# An antibody Fv against a Caulobacter DUF6894 protein

The surface covered by this antibody fragment joined an acidic helical face to neighbouring strands and loops, with hydrophobic side chains lying among the charges. It belonged to a DUF6894 domain-containing protein from Caulobacter. The structures and binding effects described here all came from computation, and none was measured.

Target sequence: MRYFFKLTDGEIYDDNQGVDISDTAAAEREAALIAAEWLRDNPDTFLRDGILKVEILDEQKDLVATIDIAIVRPGAASPA

Starting heavy and light chains: VH: QVQLVQSGAEVKKPGSSVKVSCKASGYLFISTAINWVRQAPGQGLEWMGRVNIYEGTTDYAEKFKKRVTITADKSTSTAYMELSSLRSEDTAVYYCARNSWYEGSFRYWGQGTLVTVSS VL: EIVLTQSPDFQSVTPKEKVTITCSANSAVERLYWYQQKPDQSPKLWVHGNTRRASGVPSRFSGSGSGTDFTLTINSLEAEDAATYYCHHDDETYSTFGGGTKVEIK

In silico complex, binder last:
């Protein structure tokens, strides 16, 4: 099945080509690795904005899963 | 940690071929491409082409399309660039570079491989 | 095919002065990248996504522009900023570098 990935960090980075991946679990693993690389490369952007989102879309561009990463500080309401 | 480690410097005669390797360490995304960029002494950066490590698909710059072959071995996470019919103007440092997944920037670079073409 | 034209080719600048480097594309591009390269080193990603500094890049560097005209600015030149700077675009099929701008301390 073809999956598309979208990364949002204040800007939107779309994957217009997509990739063939065996199943949803494998697609989720790919998304986790995308998020990990972004965090390693962009720690100051993450500290400034406090959020990172990676979305997995199917062939119809319907949402399959979302990885949300956020800084949560004691006594503050968490973003949703 | 993403690292790109290239094969060592080479000295070649005109008319021969050179094959430079670029081994990526760490996990590679299914969509990962390895790009080849060269730099002649005192000159700018010149993109030669790329290969998708898993799919083996390639894109070539028109200037190099007839003389360059870029391949990949997904089992060793290694890309290869072979340049044939070498001339003295092919003397350059040859870099491999990998884009980050989320954009087309070349965030990760190999150390470069000096190829010297001399008679 | 996108062609990137950098200007100037060379600048010799007094320390603490402002440096401005331009990159012009022959047709509109969404994202433009900048690299710093010092002698005998691989290029380093310096500014990406038009305006974003890579990790570890000093705040005196800023990128700006959109469409066909892009600028890299050093608002107060330091000695370690002497290097060659390249702009770059990748359209998922072809990749293109500008000709480079060498910056020296006067």
């Amino acid at each position: 099945m073809r999956y598309f990935f979208k990364l949002t960090d204040g800007e939107i980075y779309d994957d217009n080509q997509g990739v063939d991946i065996s199943d949803t679990a494998a697609a989720e693993r790919e998304a986790a690795l995308i998020a990990a690389e972004w965090l390693r490369d962009n720690p100051d952007t993450f500290l400034r904005d406090g959020i990172l989102k990676v979305e997995i879309l199917d062939e119809q561009k319907d949402l399959v899963a979302t990885i949300d990463i956020a800084i949560v500080r004691p006594g503050a309401a968490s973003p949703a | 940690q993403v690292q790109l480690v290239q094969s060592g410097a080479e000295v070649k005669k005109p008319g021969s071929s050179v094959k430079v390797s670029c081994k990526a360490s760490g996990y590679l995304f299914i969509s990962t491409a390895i790009n080849w960029v060269r730099q002649a002494p005192g000159q700018g950066l010149e993109w030669m082409g790329r290969v998708n490590i898993y799919e083996g698909t390639t894109d070539y710059a028109e200037k190099f399309k007839k003389r360059v072959t870029i391949t990949a071995d997904k089992s060793t996470s290694t890309a290869y660039m072979e340049l044939s019919s070498l001339r003295s103007e092919d003397t350059a440092v040859y870099y491999c570079a990998r884009n980050s997944w989320y954009e087309g920037s070349f965030r990760y670079w190999g150390q470069g491989t000096l190829v010297t073409v001399s008679s | 095919e996108i062609v990137l034209t950098q200007s100037p080719d060379f600048q010799s600048v007094t320390p603490k002065e402002k440096v401005t480097i331009t990159c012009s594309a022959n047709s509109a591009v969404e994202r433009l990248y900048w690299y710093q390269q010092k002698p005998d080193q691989s290029p380093k990603l310096w500014v990406h996504g038009n305006t974003r500094r890579a990790s570890g890049v000093p705040s005196r560097f800023s990128g700006s522009g959109s469409g066909t005209d892009f600028t890299l600015t050093i608002n107060s030149l330091e000695a370690e900023d002497a290097a060659t700077y390249y702009c770059h675009h990748d359209d998922e099929t072809y990749s293109t570098f500008g000709g480079g701008t060498k910056v020296e301390i006067k």

Numbering runs sequentially along each chain rather than following an antibody scheme. Each candidate was built on the current lead, initially the starting design, and compared with it.

## The heavy-chain loops and their light-chain neighbours

The first candidate combined heavy S31F + E103R. Heavy Ser31, in CDR-H1, grazed target Val19 and Glu30, while heavy Glu103, in CDR-H3, lay against target Tyr13. By the model, this pair was far less likely to bind. No reliable pose emerged, so neither the added bulk nor the charge reversal could be singled out.

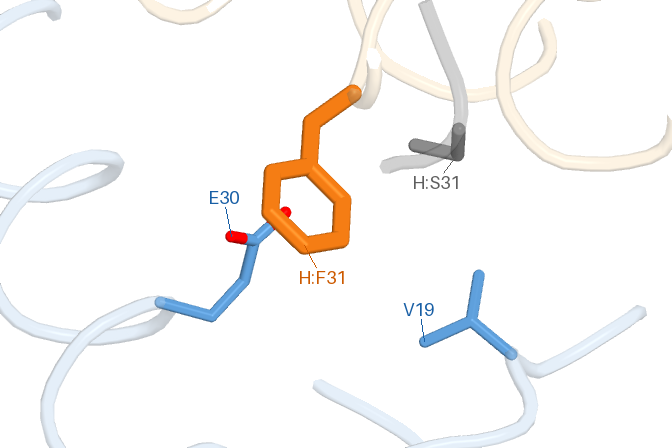
Heavy S31F overlaid on the earlier pose near target Val19 and Glu30, with the old side chain gray, the new one orange and target residues blue. Here and below, any dashes link polar atoms that lie close in one sampled model; the text follows the consensus of the predictions, so the two can differ.

Heavy Y27Q replaced a CDR-H1 tyrosine that hydrogen-bonded to target Glu30 and rested on Leu33. The model judged the candidate more likely to bind, and it became the current lead. Glutamine kept the contact with target Leu33 and hydrogen-bonded to Arg40 instead. A flexible amide may have suited this partly charged stretch of helix better than a rigid ring.

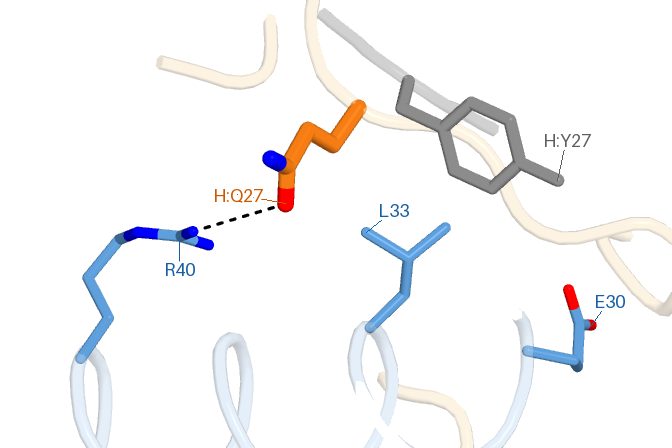
Heavy Y27Q with target Glu30, Leu33 and Arg40.

Heavy S31L returned to the serine that brushed target Val19 and Glu30. The predicted likelihood of binding stayed about the same, and serine was retained. Leucine packed against target Val19, but heavy Phe29 lost its packing on target Glu30, and heavy Trp101 its backbone hydrogen bond to target Glu37. Gains and losses may have cancelled.

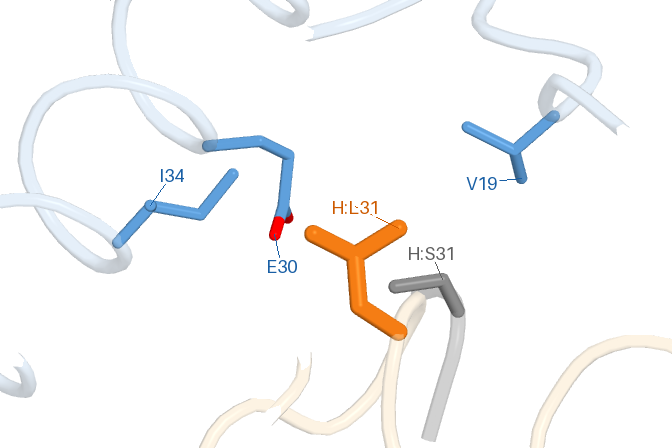
Heavy S31L with target Val19, Glu30 and Ile34.

The next candidate carried heavy S31L + light R31F. Besides the lightly engaged serine, it replaced a CDR-L1 arginine that formed a salt bridge with target Glu11, hydrogen-bonded to the Ile12 backbone and lay on Tyr13. It was less likely to bind, by the model. Leucine reached target Phe5 and Val19, but phenylalanine found no steady partner. Since heavy S31L alone had been neutral, losing the arginine's charge and hydrogen bonding was the probable cause.

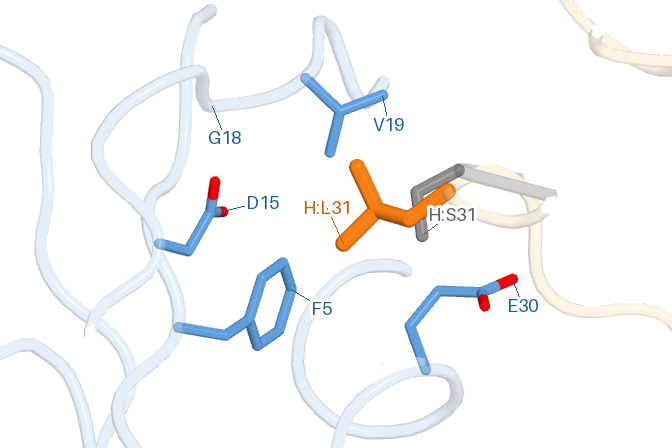
Heavy S31L with target Phe5, Asp15, Gly18, Val19 and Glu30.

## The light-chain edge and the target helix

Light E30K + E92D altered two glutamates. Light Glu30 had no steady target contact, while light Glu92, in CDR-L3, made a backbone hydrogen bond to target Gln17. The model saw little difference, and the lead stood. Lysine only brushed target Ile12 and aspartate had no lasting contact, suggesting that this edge contributed little.

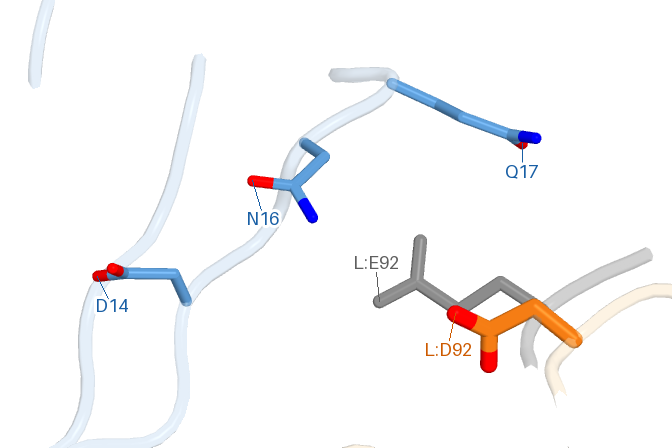
Light E92D with target Asp14, Asn16 and Gln17.

Light H48F changed a framework histidine that just reached target Asn42. Binding became less likely in the prediction. Phenylalanine only skimmed target Tyr13 and Asn42. Elsewhere, light Glu92 gained packing on target Gln17, but heavy Trp101 lost its backbone bond to target Glu37. That bond had also vanished in a neutral candidate, so a better explanation may be that a polar ring suited the neighbouring asparagine.

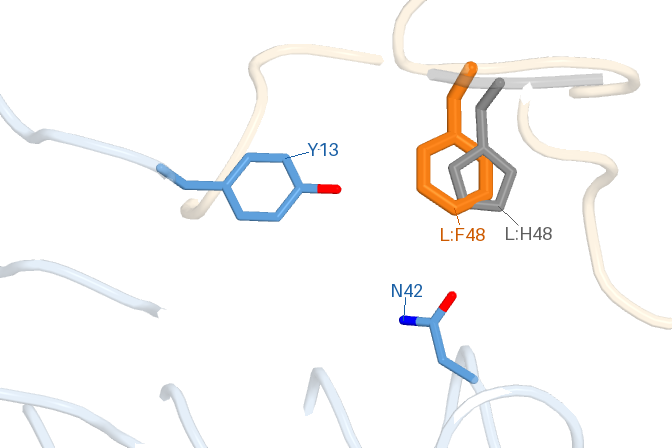
Light H48F with target Tyr13 and Asn42.

Heavy F29S + light R31Y replaced a phenylalanine packed against target Glu30, Leu33, Ile34 and Glu37, along with the arginine that engaged target Glu11, Ile12 and Tyr13. The model rated this combination less likely to bind. Serine hydrogen-bonded to target Glu30, while tyrosine made only glancing contact with target Glu11 and Tyr13. Both helix packing and a salt bridge had gone, and this candidate could not separate their effects.

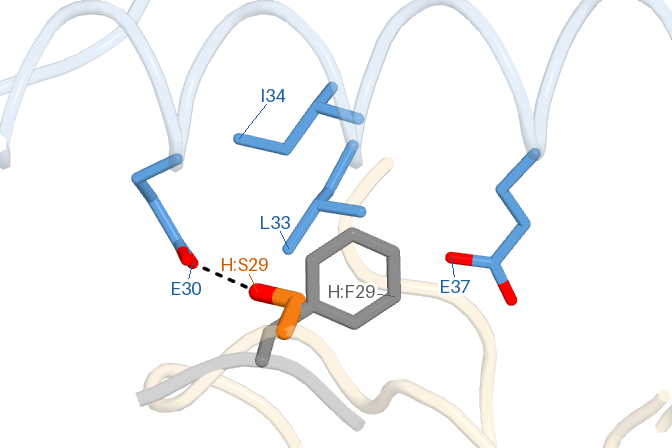
Heavy F29S with target Glu30, Leu33, Ile34 and Glu37.

Light E92D, now on its own, shortened the residue whose backbone bonded to target Gln17. The modelled chance of binding was essentially unchanged, and the change was not kept. This time the bond persisted, consistent with a backbone contact that depended little on side-chain length.

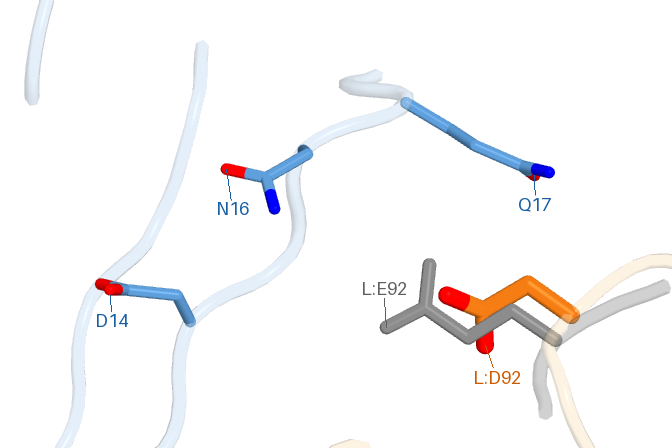
Light E92D with target Asp14, Asn16 and Gln17.

Heavy F29G removed the side chain lying across target Glu30, Leu33, Ile34 and Glu37. By the model, the candidate was about as likely to bind as the lead, which remained in place. Glycine scarcely met the helix, but heavy Glu55 gained packing on target Val19, and light Glu92 bonded to the target Asn16 backbone. Those contacts may have compensated. The ring's dispensability also cast suspicion on light R31Y in the earlier pair.

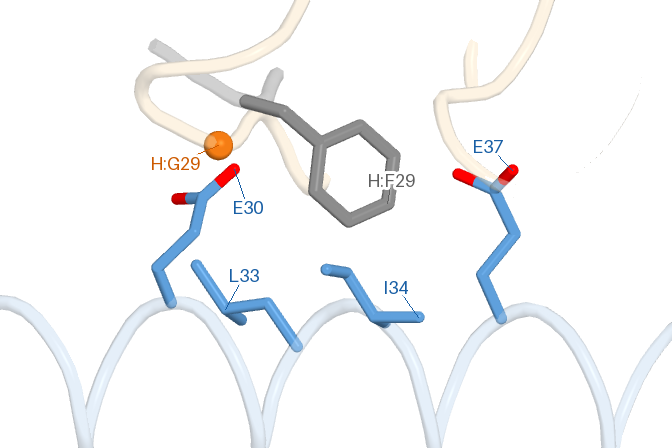
Heavy F29G with target Glu30, Leu33, Ile34 and Glu37.

## CDR-H3 and the acidic patches

Heavy S100D + light R31L changed a CDR-H3 serine that grazed target Glu37 and Asp41, plus the arginine bound to target Glu11, Ile12 and Tyr13. This candidate was predicted to be far less likely to bind, and the model could not place it with confidence. Putting an acid beside two target acids and removing a salt bridge were both plausible causes, though neither was isolated.

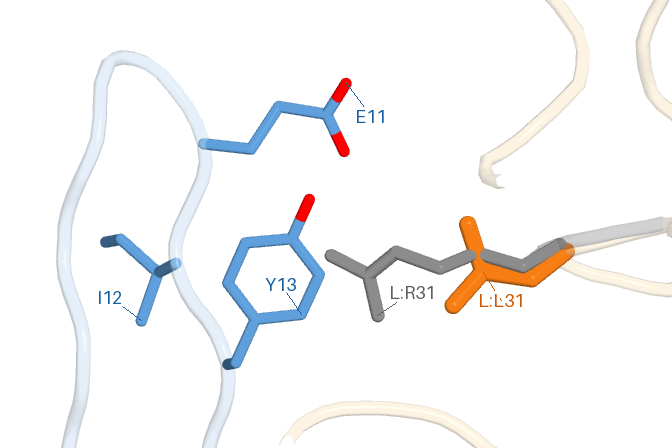
Light R31L overlaid on the earlier pose near target Glu11, Ile12 and Tyr13.

Heavy R98K exchanged the arginine that formed a salt bridge with target Glu37. Predicted binding held steady, and arginine stayed. Lysine made the same bridge, so the positive charge apparently mattered more than the group carrying it.

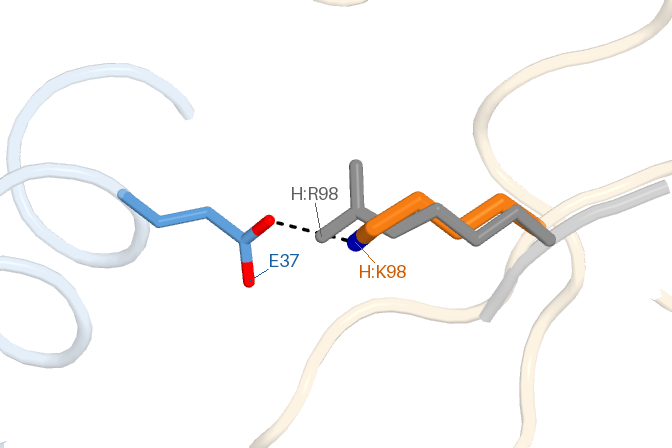
Heavy R98K with target Glu37.

Heavy Y102W enlarged a ring that packed against target Leu7, Tyr13 and Trp38 and hydrogen-bonded to Asp41 and Asn42. The model found binding neither more nor less likely, leaving the lead as it was. Tryptophan extended the packing to target Glu37 and Asp41 but lacked those hydrogen bonds, and heavy Trp101 again lost its backbone bond. Extra surface may have offset the missing polar contacts.

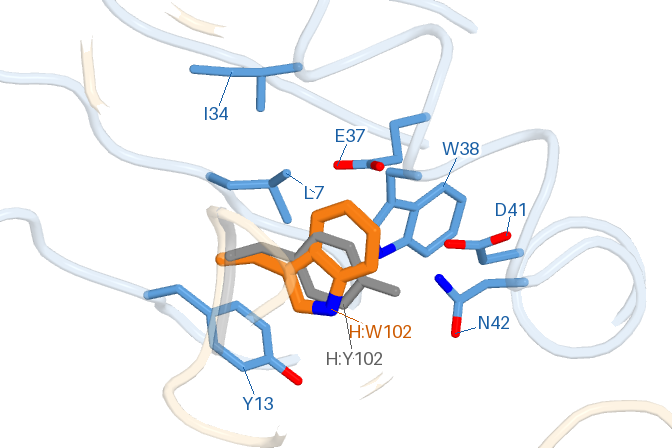
Heavy Y102W with target Leu7, Tyr13, Ile34, Glu37, Trp38, Asp41 and Asn42.

## The rim and the loop backbones

Heavy A33I + light E30K changed two residues that had no steady contact with the target. Together they made binding more likely, by the model, and both entered the current lead. Isoleucine still had no steady target contact, lysine brushed target Ile12, and light Glu92 gained packing on target Asn16. These contacts hardly explained the gain. Light E30K had been part of a neutral pair, hinting at a structural role for the isoleucine, but neither change was tried alone.

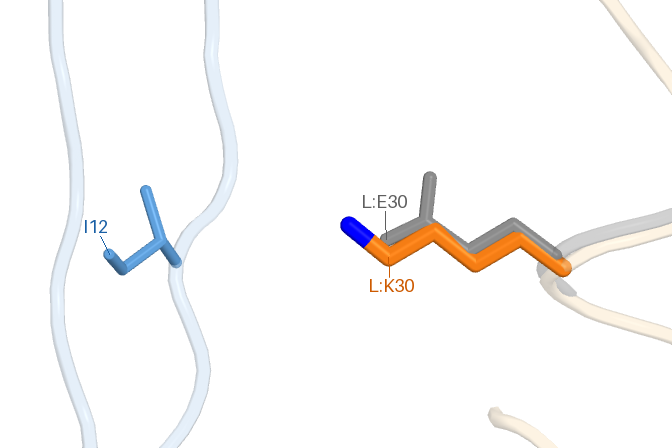
Light E30K with target Ile12.

Heavy E55D shortened a CDR-H2 glutamate that formed a salt bridge with target Arg2 and hydrogen-bonded to the Asp20 backbone, despite sitting near that residue's negative charge. The computed likelihood of binding fell. Aspartate held no steady contact, heavy Phe29 lost its packing on target Ile34, and light Glu92 lost a hydrogen bond to target Asn16. The charge was the same, so the shorter reach was probably responsible.

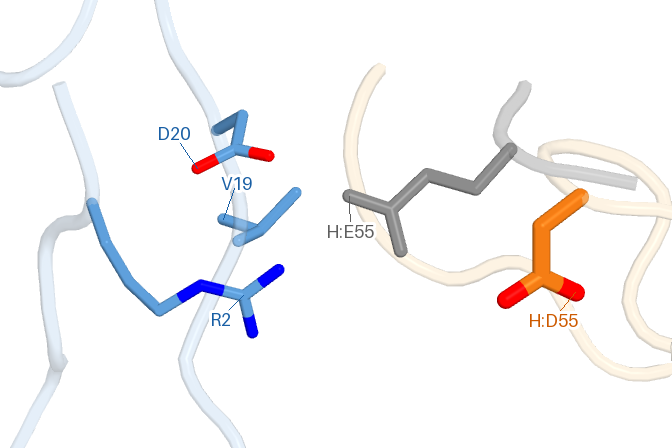
Heavy E55D with target Arg2, Val19 and Asp20.

Heavy I30K replaced an isoleucine that packed on target Val19 and Glu30 and bonded to the latter through its backbone. The prediction barely moved, and isoleucine was kept. Lysine preserved the backbone bond but lost the packing and formed no salt bridge, suggesting that this side chain mattered little.

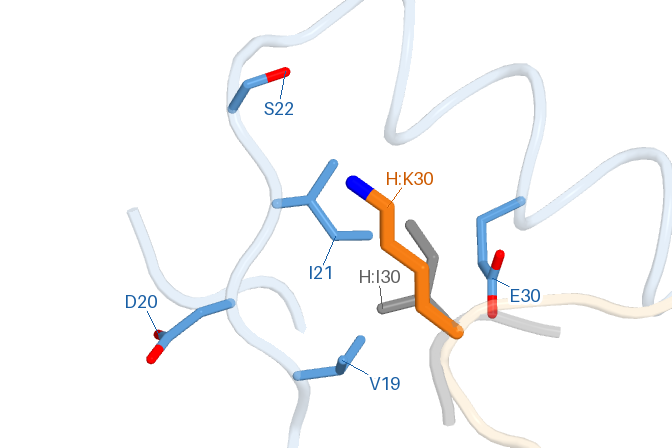
Heavy I30K with target Val19, Asp20, Ile21, Ser22 and Glu30.

Heavy S100P changed the serine at the margin of target Glu37 and Asp41. The candidate was more likely to bind, by the model, and took over as the current lead. Proline itself only grazed target Glu37, but the adjacent heavy Trp101 gained a hydrogen bond to target Asp15 and packing on Gly18 and Val19. Heavy Tyr102 lost its bond to target Asp41, and light Glu92 its bond to target Asn16. Proline restricts the backbone and may have held the tryptophan in a better position.

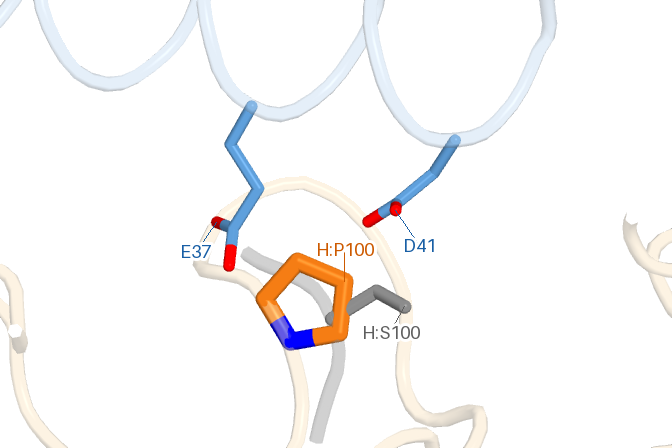
Heavy S100P with target Glu37 and Asp41.

## The whole interface

The best design carried heavy Y27Q + A33I + S100P and light E30K. By the model, it was far more likely to bind than the starting design, although confidence in its interface was only moderate.

Final heavy and light chains: VH: QVQLVQSGAEVKKPGSSVKVSCKASGQLFISTIINWVRQAPGQGLEWMGRVNIYEGTTDYAEKFKKRVTITADKSTSTAYMELSSLRSEDTAVYYCARNPWYEGSFRYWGQGTLVTVSS VL: EIVLTQSPDFQSVTPKEKVTITCSANSAVKRLYWYQQKPDQSPKLWVHGNTRRASGVPSRFSGSGSGTDFTLTINSLEAEDAATYYCHHDDETYSTFGGGTKVEIK

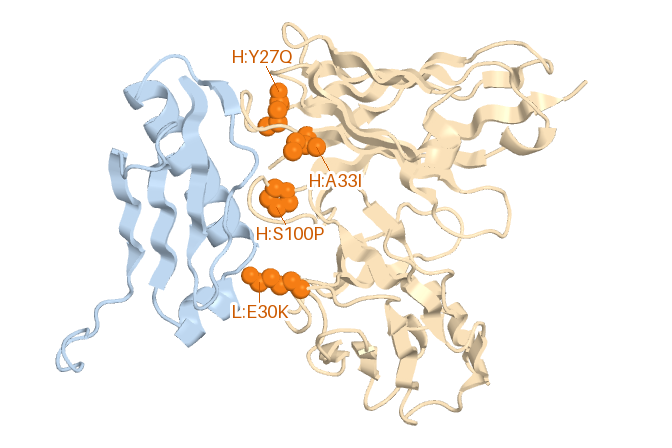
The final complex, with the target pale blue, the binder pale orange and side chains that differ from the start shown as orange spheres.

The predictions favored an aromatic centre surrounded by matched charges. Heavy Trp101 lay against target Phe5, Asp15, Val19 and Ile34, while heavy position 102 accepted tyrosine or tryptophan against target Leu7 and Trp38. Heavy Tyr108 hydrogen-bonded to target Glu37, Arg40 and Asp41. Positive side chains met the target's acids: arginine or lysine at heavy 98 for Glu37, heavy Arg107 for Asp41, light Arg52 for Asp9 and Glu11, and light Arg31 for Glu11. Of these, heavy 101, 107 and 108 and light 52 were never varied, so their importance rests on modelled contacts alone.

Around that centre, the model preferred glutamine at heavy 27, proline at heavy 100, and heavy Ile33 paired with light Lys30, although none was a major contact in the final pose. It tolerated changes at heavy 29 and 30 and light 92. The predictions argued against shortening heavy Glu55, putting phenylalanine at light 48, or combining heavy S31F + E103R. They also favored keeping light Arg31, since every candidate that replaced it, always alongside another change, was predicted to be less likely to bind.